Side-chain changes in a minibinder against an Elusimicrobia exonuclease domain

An aspartate on a strand, grouped with several other acidic side chains, is the most distinctive residue of this site. It belongs to the target, an exonuclease domain-containing protein from Elusimicrobia, of which the sequence may cover only one domain.

Target sequence: MQLSEIKFACLDTETTGLSPLEGGKICEIAVSVSQGGRVTEEFSTLINPDMPMHPDVVAIHGITNEMVASAPRFAAVLPKLLSLLDNCVIVAHNADFDVGFLKSEFAQCGMKFPPYPVLDTLKLARKSGRFAKNNLGCIAADLGINPQGWHRAMADTKMAEQIFYYFLTILSKHGVQTLEQLEPFQYKRWKDLIAVNKEN

The starting binder, 83 residues long: QFKPFMSKRSLLALLRLNRLKEQLKSGELSKKKVEAAATSIMLAMVQEGDDELAQRAIELAASVNPNSNVYEMYKEKHKEFYD

That aspartate is target D12, and its acidic companions are E14, D98 and D156. Binder helix 1 faces this group and extends to target V57 and I60, while binder helix 2 meets target N94 and shares target R126 with helix 4. All structures and outcomes here are computed, with no measurement behind them. Each trial is made on the template, the best design so far, and compared with it.

Trial 1. Predicted binding to the target after A to G at position 13: improved, tentatively. This helix 1 residue only grazes target L18, with or without its methyl group, so the contacts do not explain the gain. G13 enters the template.

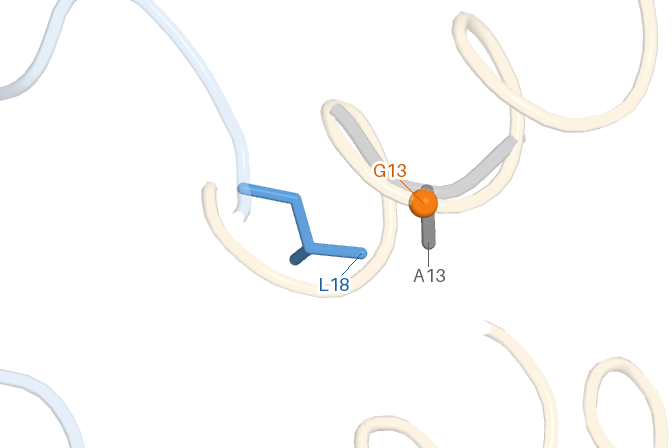
A to G at position 13, with the old side chain in gray, the new residue in orange and target L18 in blue. Throughout, dashed lines are the polar contacts of just the one model drawn; some don't hold up in repeat predictions, and the text doesn't count them.

Trial 2. My guess from the modelling is that F to H at position 5, with L to Y at position 11, greatly weakens binding. Binder F5, in a loop, rests on target G137 and makes a backbone hydrogen bond to target N135, whereas H5 finds no lasting partner. Binder Y11 keeps the contact with target I60, and binder F2 gains one with target P147. The loosened loop is a plausible cause, though neither change is isolated. The template stays.

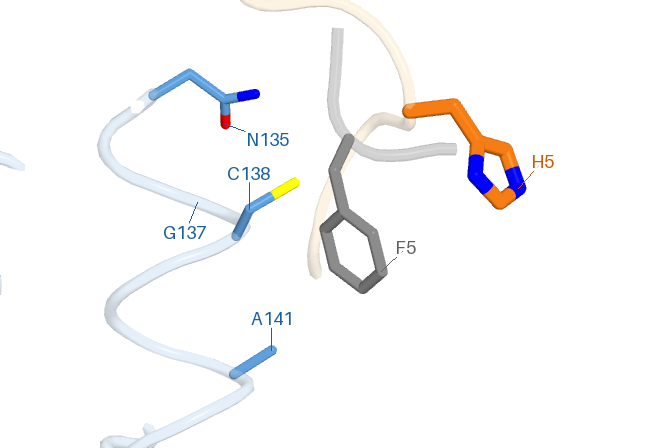
F to H at position 5, with target N135, G137, C138 and A141.

Trial 3. The pair S to Q at position 7 and L to N at position 12 sharply reduces predicted affinity for the target. In the template, loop residue S7 just brushes target N135, while L12 on helix 1 nestles among target G17, L18, V57 and I60. A polar amide probably suits that greasy patch poorly, but the variant cannot be placed reliably on the target, so its contacts are unknown. Neither change is kept.

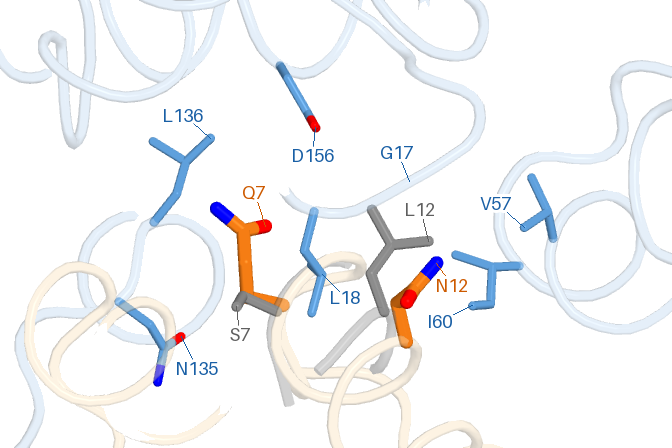
L to N at position 12 and S to Q at position 7, with target residues including L18, V57, I60 and N135.

Trial 4. Introduced into this binder, Q to N at position 47 is a neutral change for predicted binding. The shorter amide on helix 2 gives up its hydrogen bond and packing with target N94 but retains the backbone hydrogen bond to target R126. The side-chain link therefore looks dispensable. The template keeps Q47.

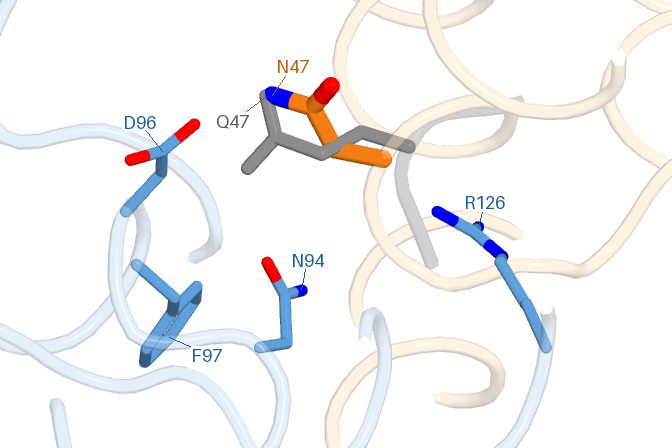
Q to N at position 47, with target N94, D96, F97 and R126.

Trial 5. In the modelled complex, the variant with R to L at position 9 and M to F at position 45 binds far less favorably than the template. Binder R9 forms salt bridges with target D12 and D98 and a hydrogen bond to the backbone of target H93. Leucine offers only nonpolar contact, with target L18 and F97. On helix 2, F45 loses the hold that methionine has on target L18. Either loss could contribute, and both changes are dropped.

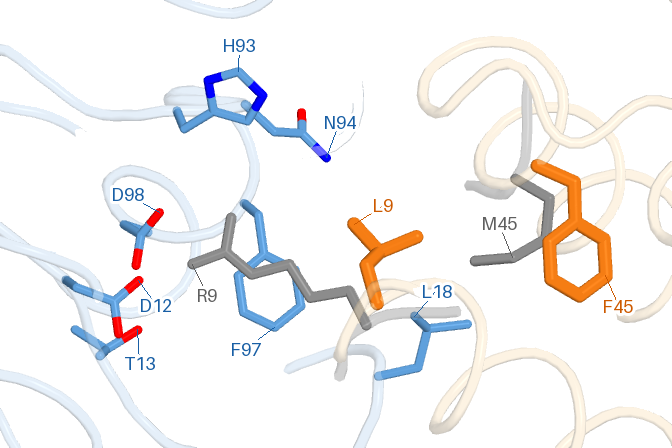
R to L at position 9 and M to F at position 45, with target residues including D12, L18, F97 and D98.

Trial 6. The binder with F to G at position 81 is a weaker predicted hit than the template. The ring on helix 4 lies against target R126, while glycine only skims target R126 and K127. Removing the whole side chain may make the helix more flexible, which could matter more than the lost contact. F81 stays in the template.

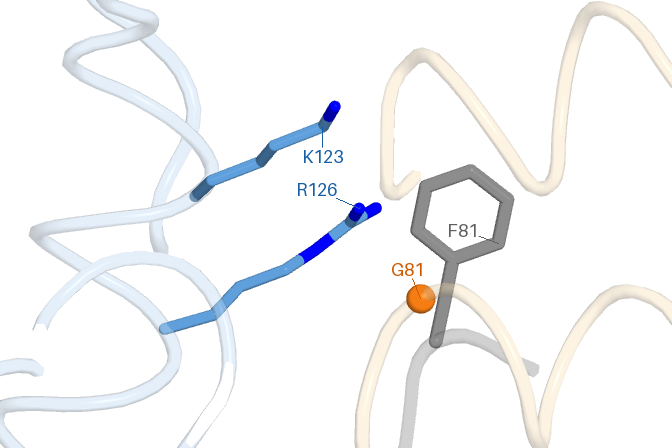
F to G at position 81, with target K123 and R126.

Trial 7. Computed binding to the target after S to D at position 40: improved, tentatively. The serine on helix 2 has no stable target partner, and the aspartate sits near target E22, a like charge that would ordinarily repel it. These contacts do not account for the result. D40 is carried forward.

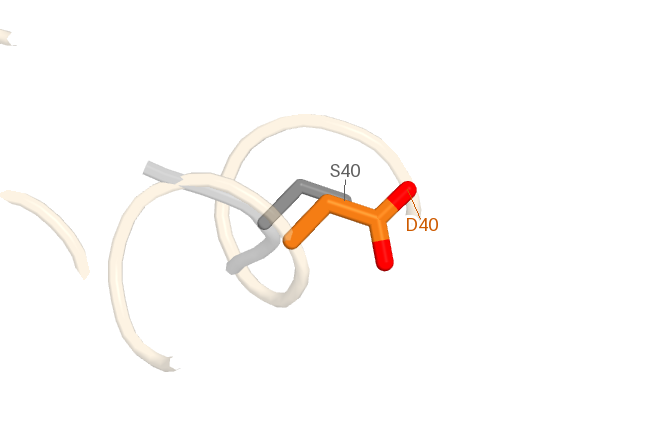
S to D at position 40, with no target residue near enough to draw.

Trial 8. My guess from the prediction is that P to Q at position 4 leaves binding unchanged. The loop proline makes no persistent contact, and glutamine only just reaches target C138, apparently too lightly to matter. The template keeps P4.

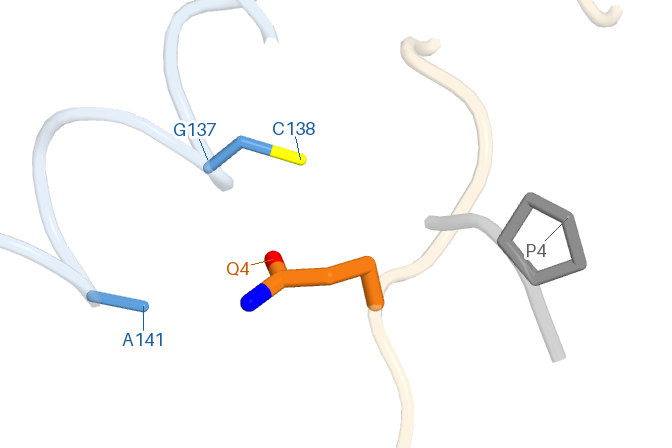
P to Q at position 4, with the old binder laid onto the new pose beside target G137, C138 and A141.

Trial 9. The pair R to L at position 9 and Y to E at position 82 is neutral with respect to predicted affinity. Binder L9 again trades the salt bridges to target D12 and D98 for nonpolar contact, and binder E82 loses the tyrosine's links to target R126 and K127. However, binder K8 leaves target I60 and gains a salt bridge to target D12 and a hydrogen bond to the backbone of target T13. Binder D40 also loses its close approach to target E22. These shifts may offset the losses. The template stands.

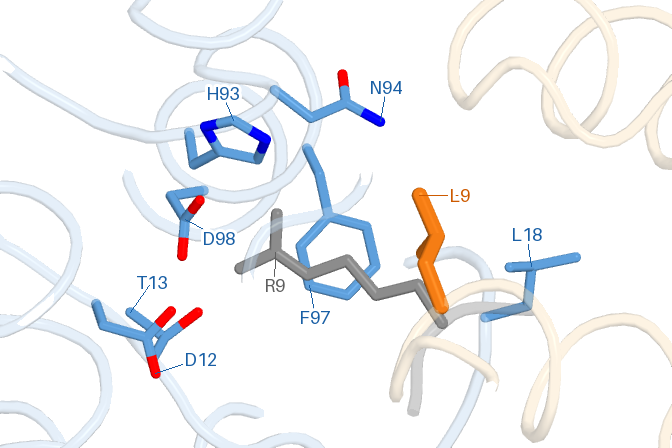
R to L at position 9, with target residues including D12, L18, F97 and D98.

Trial 10. Introduced into this binder, E to A at position 48 is a large setback for predicted binding. The glutamate on helix 2 hydrogen-bonds to target N94, while alanine makes only glancing contact with target N94, L122 and R126. Binder R9 also loses its bonds to the backbone of target H93 and N94, which suggests that E48 supports a wider polar network. E48 is retained.

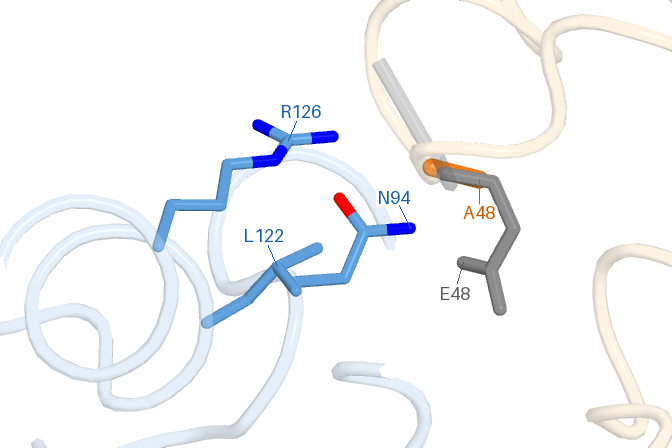
E to A at position 48, with target N94, L122 and R126.

Trial 11. In the modelled complex, the variant with L to V at position 15 and A to H at position 44 binds more favorably than the template. Binder V15 touches target D56 as leucine does. On helix 2, H44 extends the alanine's contact with target L18 to S19. Binder D40 gains a hydrogen bond to target S19 and binder I41 settles against target L18, though binder K8 loses packing with target E14. A closer fit around that target loop may explain the gain, but neither change is tested alone. Both enter the template.

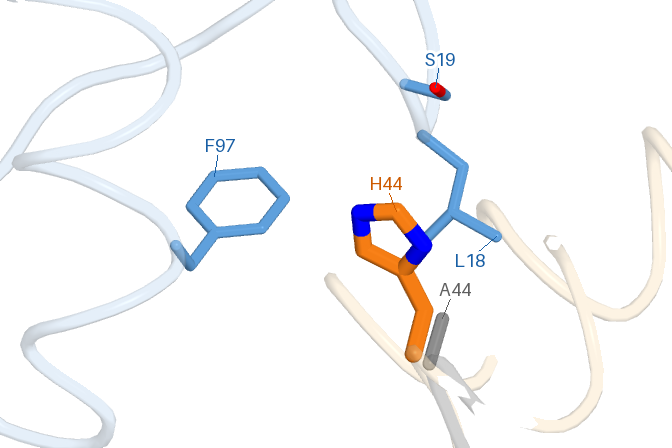
A to H at position 44, with target L18, S19 and F97.

Trial 12. The binder with R to D at position 9 and I to N at position 41 is a much weaker predicted hit than the template. Binder D9 still reaches target N94 and F97 but cannot pair with target D12 and D98, and binder N41 scarcely meets target L18. Binder K8 again shifts to target D12. A negative charge facing the acidic group and poorer cover of target L18 are both plausible costs. Neither change is kept.

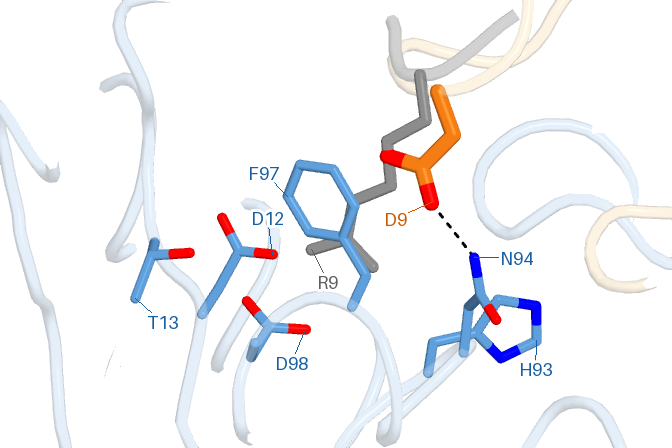
R to D at position 9, with target residues including D12, N94, F97 and D98.

Trial 13. Predicted binding after V to D at position 46 and D to Y at position 83: reduced, tentatively. Binder D46, on helix 2, loses the valine's backbone hydrogen bond to target R126, and terminal Y83 loses a faint contact with target K127. Binder Q47 also lets go of target N94, and binder F81 of target K123 and R126. The pair may unsettle this edge of the interface. The template stays.

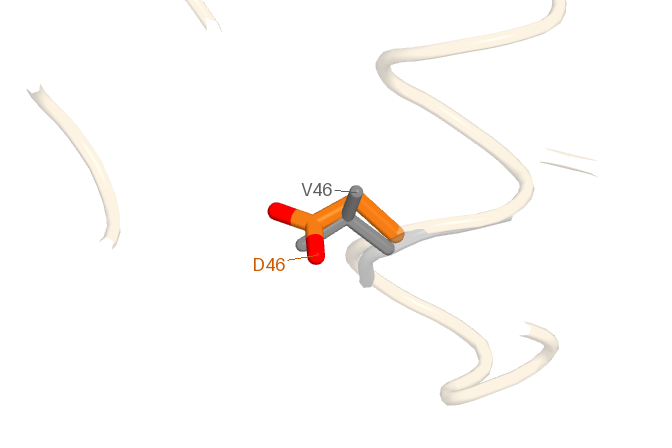
V to D at position 46, with no target residue near enough to draw.

Trial 14. My guess from the modelling is that I to V at position 41, with F to V at position 81, strengthens binding. Binder V41 still lies against target L18. Binder V81 gives up the ring's packing against target K123 and R126, and binder Q47 loses its bond to target N94, so the contacts leave the gain unexplained. An aromatic ring at position 81 appears unnecessary in this setting. Both valines enter the template.

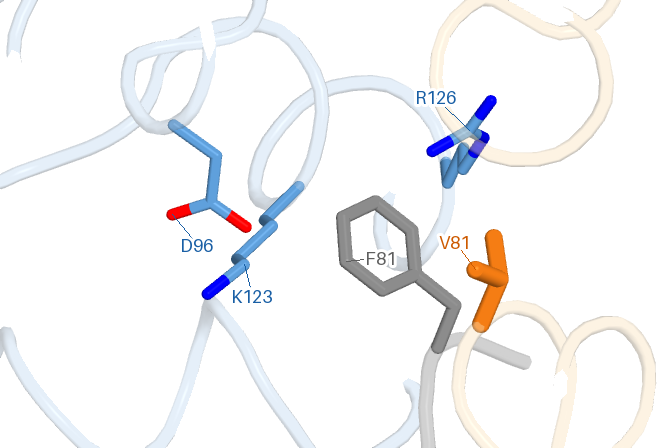
F to V at position 81, with target D96, K123 and R126.

Trial 15. The pair K to Y at position 8 and D to R at position 40 greatly reduces predicted affinity. On helix 1, Y8 fits against target E14, I60, H61 and F97 and hydrogen-bonds to target T15, but lacks the lysine's salt bridges to target E14 and D156. Binder R40 gains a salt bridge to target E22 while losing the bond to target S19, and binder H44 loosens from target L18 and S19. The new contacts seem a poor exchange for the old, though either change could be responsible. Both are dropped.

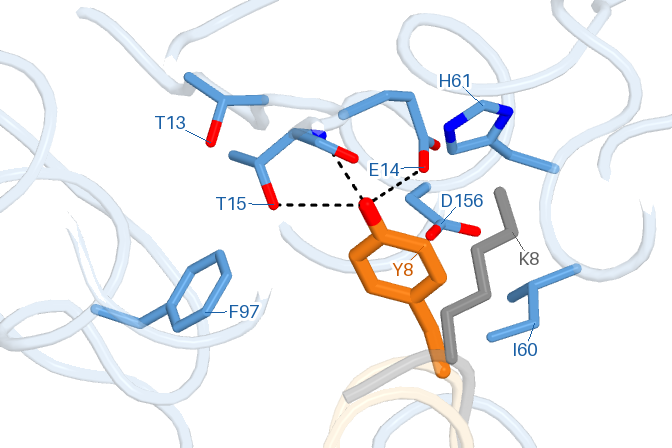
K to Y at position 8, with target residues including E14, T15, I60 and D156.

Trial 16. Introduced into this binder, V to Y at position 15 is a neutral change for computed binding. The ring keeps the contact with target D56 and adds target H54 and V57. The extra surface brings no evident benefit, suggesting a position tolerant of size. V15 stays.

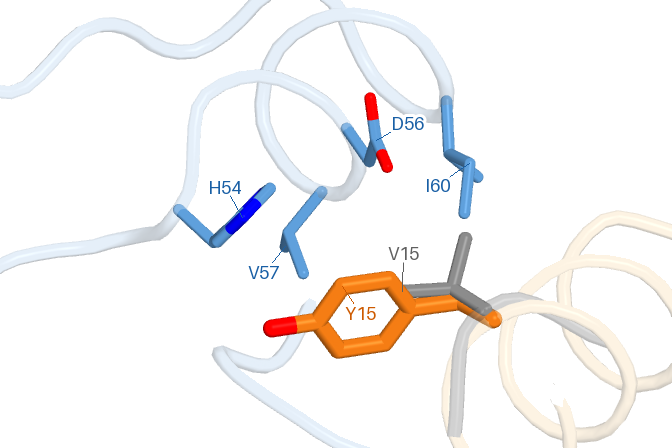
V to Y at position 15, with target H54, D56, V57 and I60.

Trial 17. In the modelled complex, the variant with L to M at position 11 binds about as favorably as the template. Both side chains rest on target I60 from helix 1, and their similar size and nonpolar character probably make them interchangeable here. The template keeps L11.

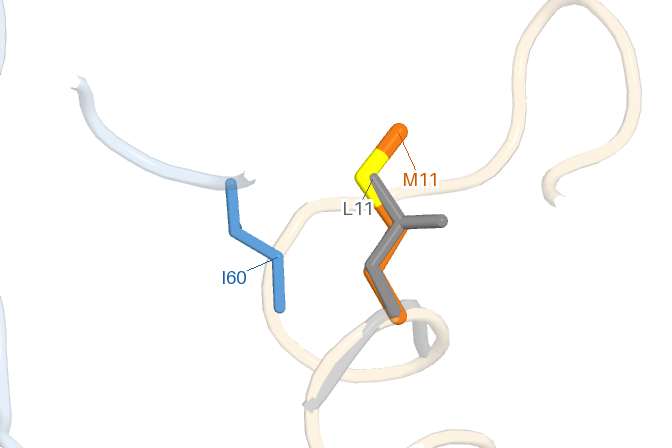
L to M at position 11, with target I60.

Trial 18. The binder with P to W at position 4 and F to V at position 5 is predicted to be a hit comparable to the template. Binder W4 leans on target K133, which proline hardly reaches. Binder V5 loses the packing against target C138 and the backbone hydrogen bond to target N135. Gain and loss may cancel within this loop. Neither change is kept.

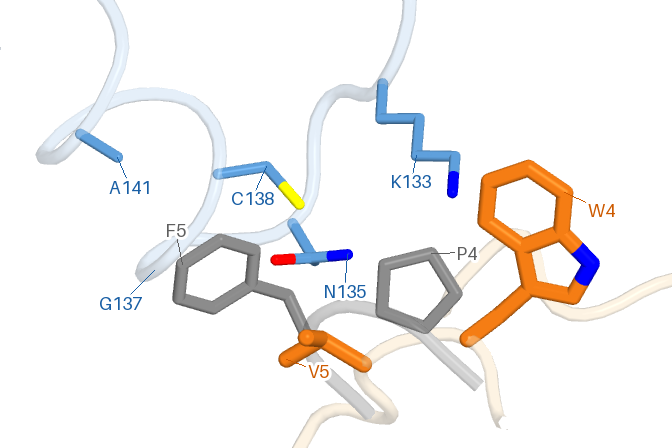
P to W at position 4 and F to V at position 5, with target residues including K133, N135 and C138.

The best design in the series is the template from trial 14, which differs from the start by G13, V15, D40, V41, H44 and V81. Its predicted binding ranks far above that of the start, and its interface is modelled with confidence.

Final sequence: QFKPFMSKRSLLGLVRLNRLKEQLKSGELSKKKVEAAATDVMLHMVQEGDDELAQRAIELAASVNPNSNVYEMYKEKHKEVYD

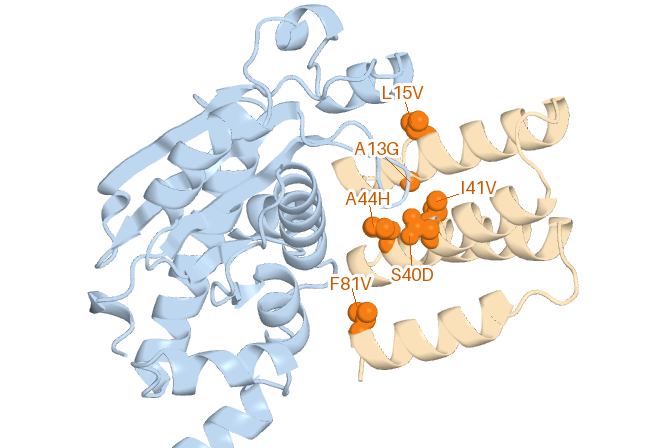
The whole final complex, with the target in pale blue, the binder in pale orange and the side chains that differ from the start as orange spheres.

Against this target, the predictions favor positive side chains facing the acidic group: binder K8 for target E14 and D156, and binder R9 for target D12 and D98. Leucine at position 9 is tolerated in one pairing, where K8 shifts toward target D12. They also favor a hydrogen-bonding glutamate at binder position 48 for target N94, and nonpolar residues at binder positions 11 and 12 for the patch around target I60.

Around target L18 and S19, the preferred binder combination is nonpolar V41 and M45 with hydrogen-bonding D40 and H44. Binder F5 and Y82 hold the edges, at target C138 and R126 respectively, although each is replaced in one neutral pair. Binder positions 4, 15 and 47 allow some variety, and position 81 accepts valine.

The predictions disfavor alanine at binder position 48 and glycine at 81. On the less certain evidence of paired changes, they also argue against aspartate at 9 or 46, asparagine at 12 or 41, histidine at 5, phenylalanine at 45, and tyrosine at 8 together with arginine at 40.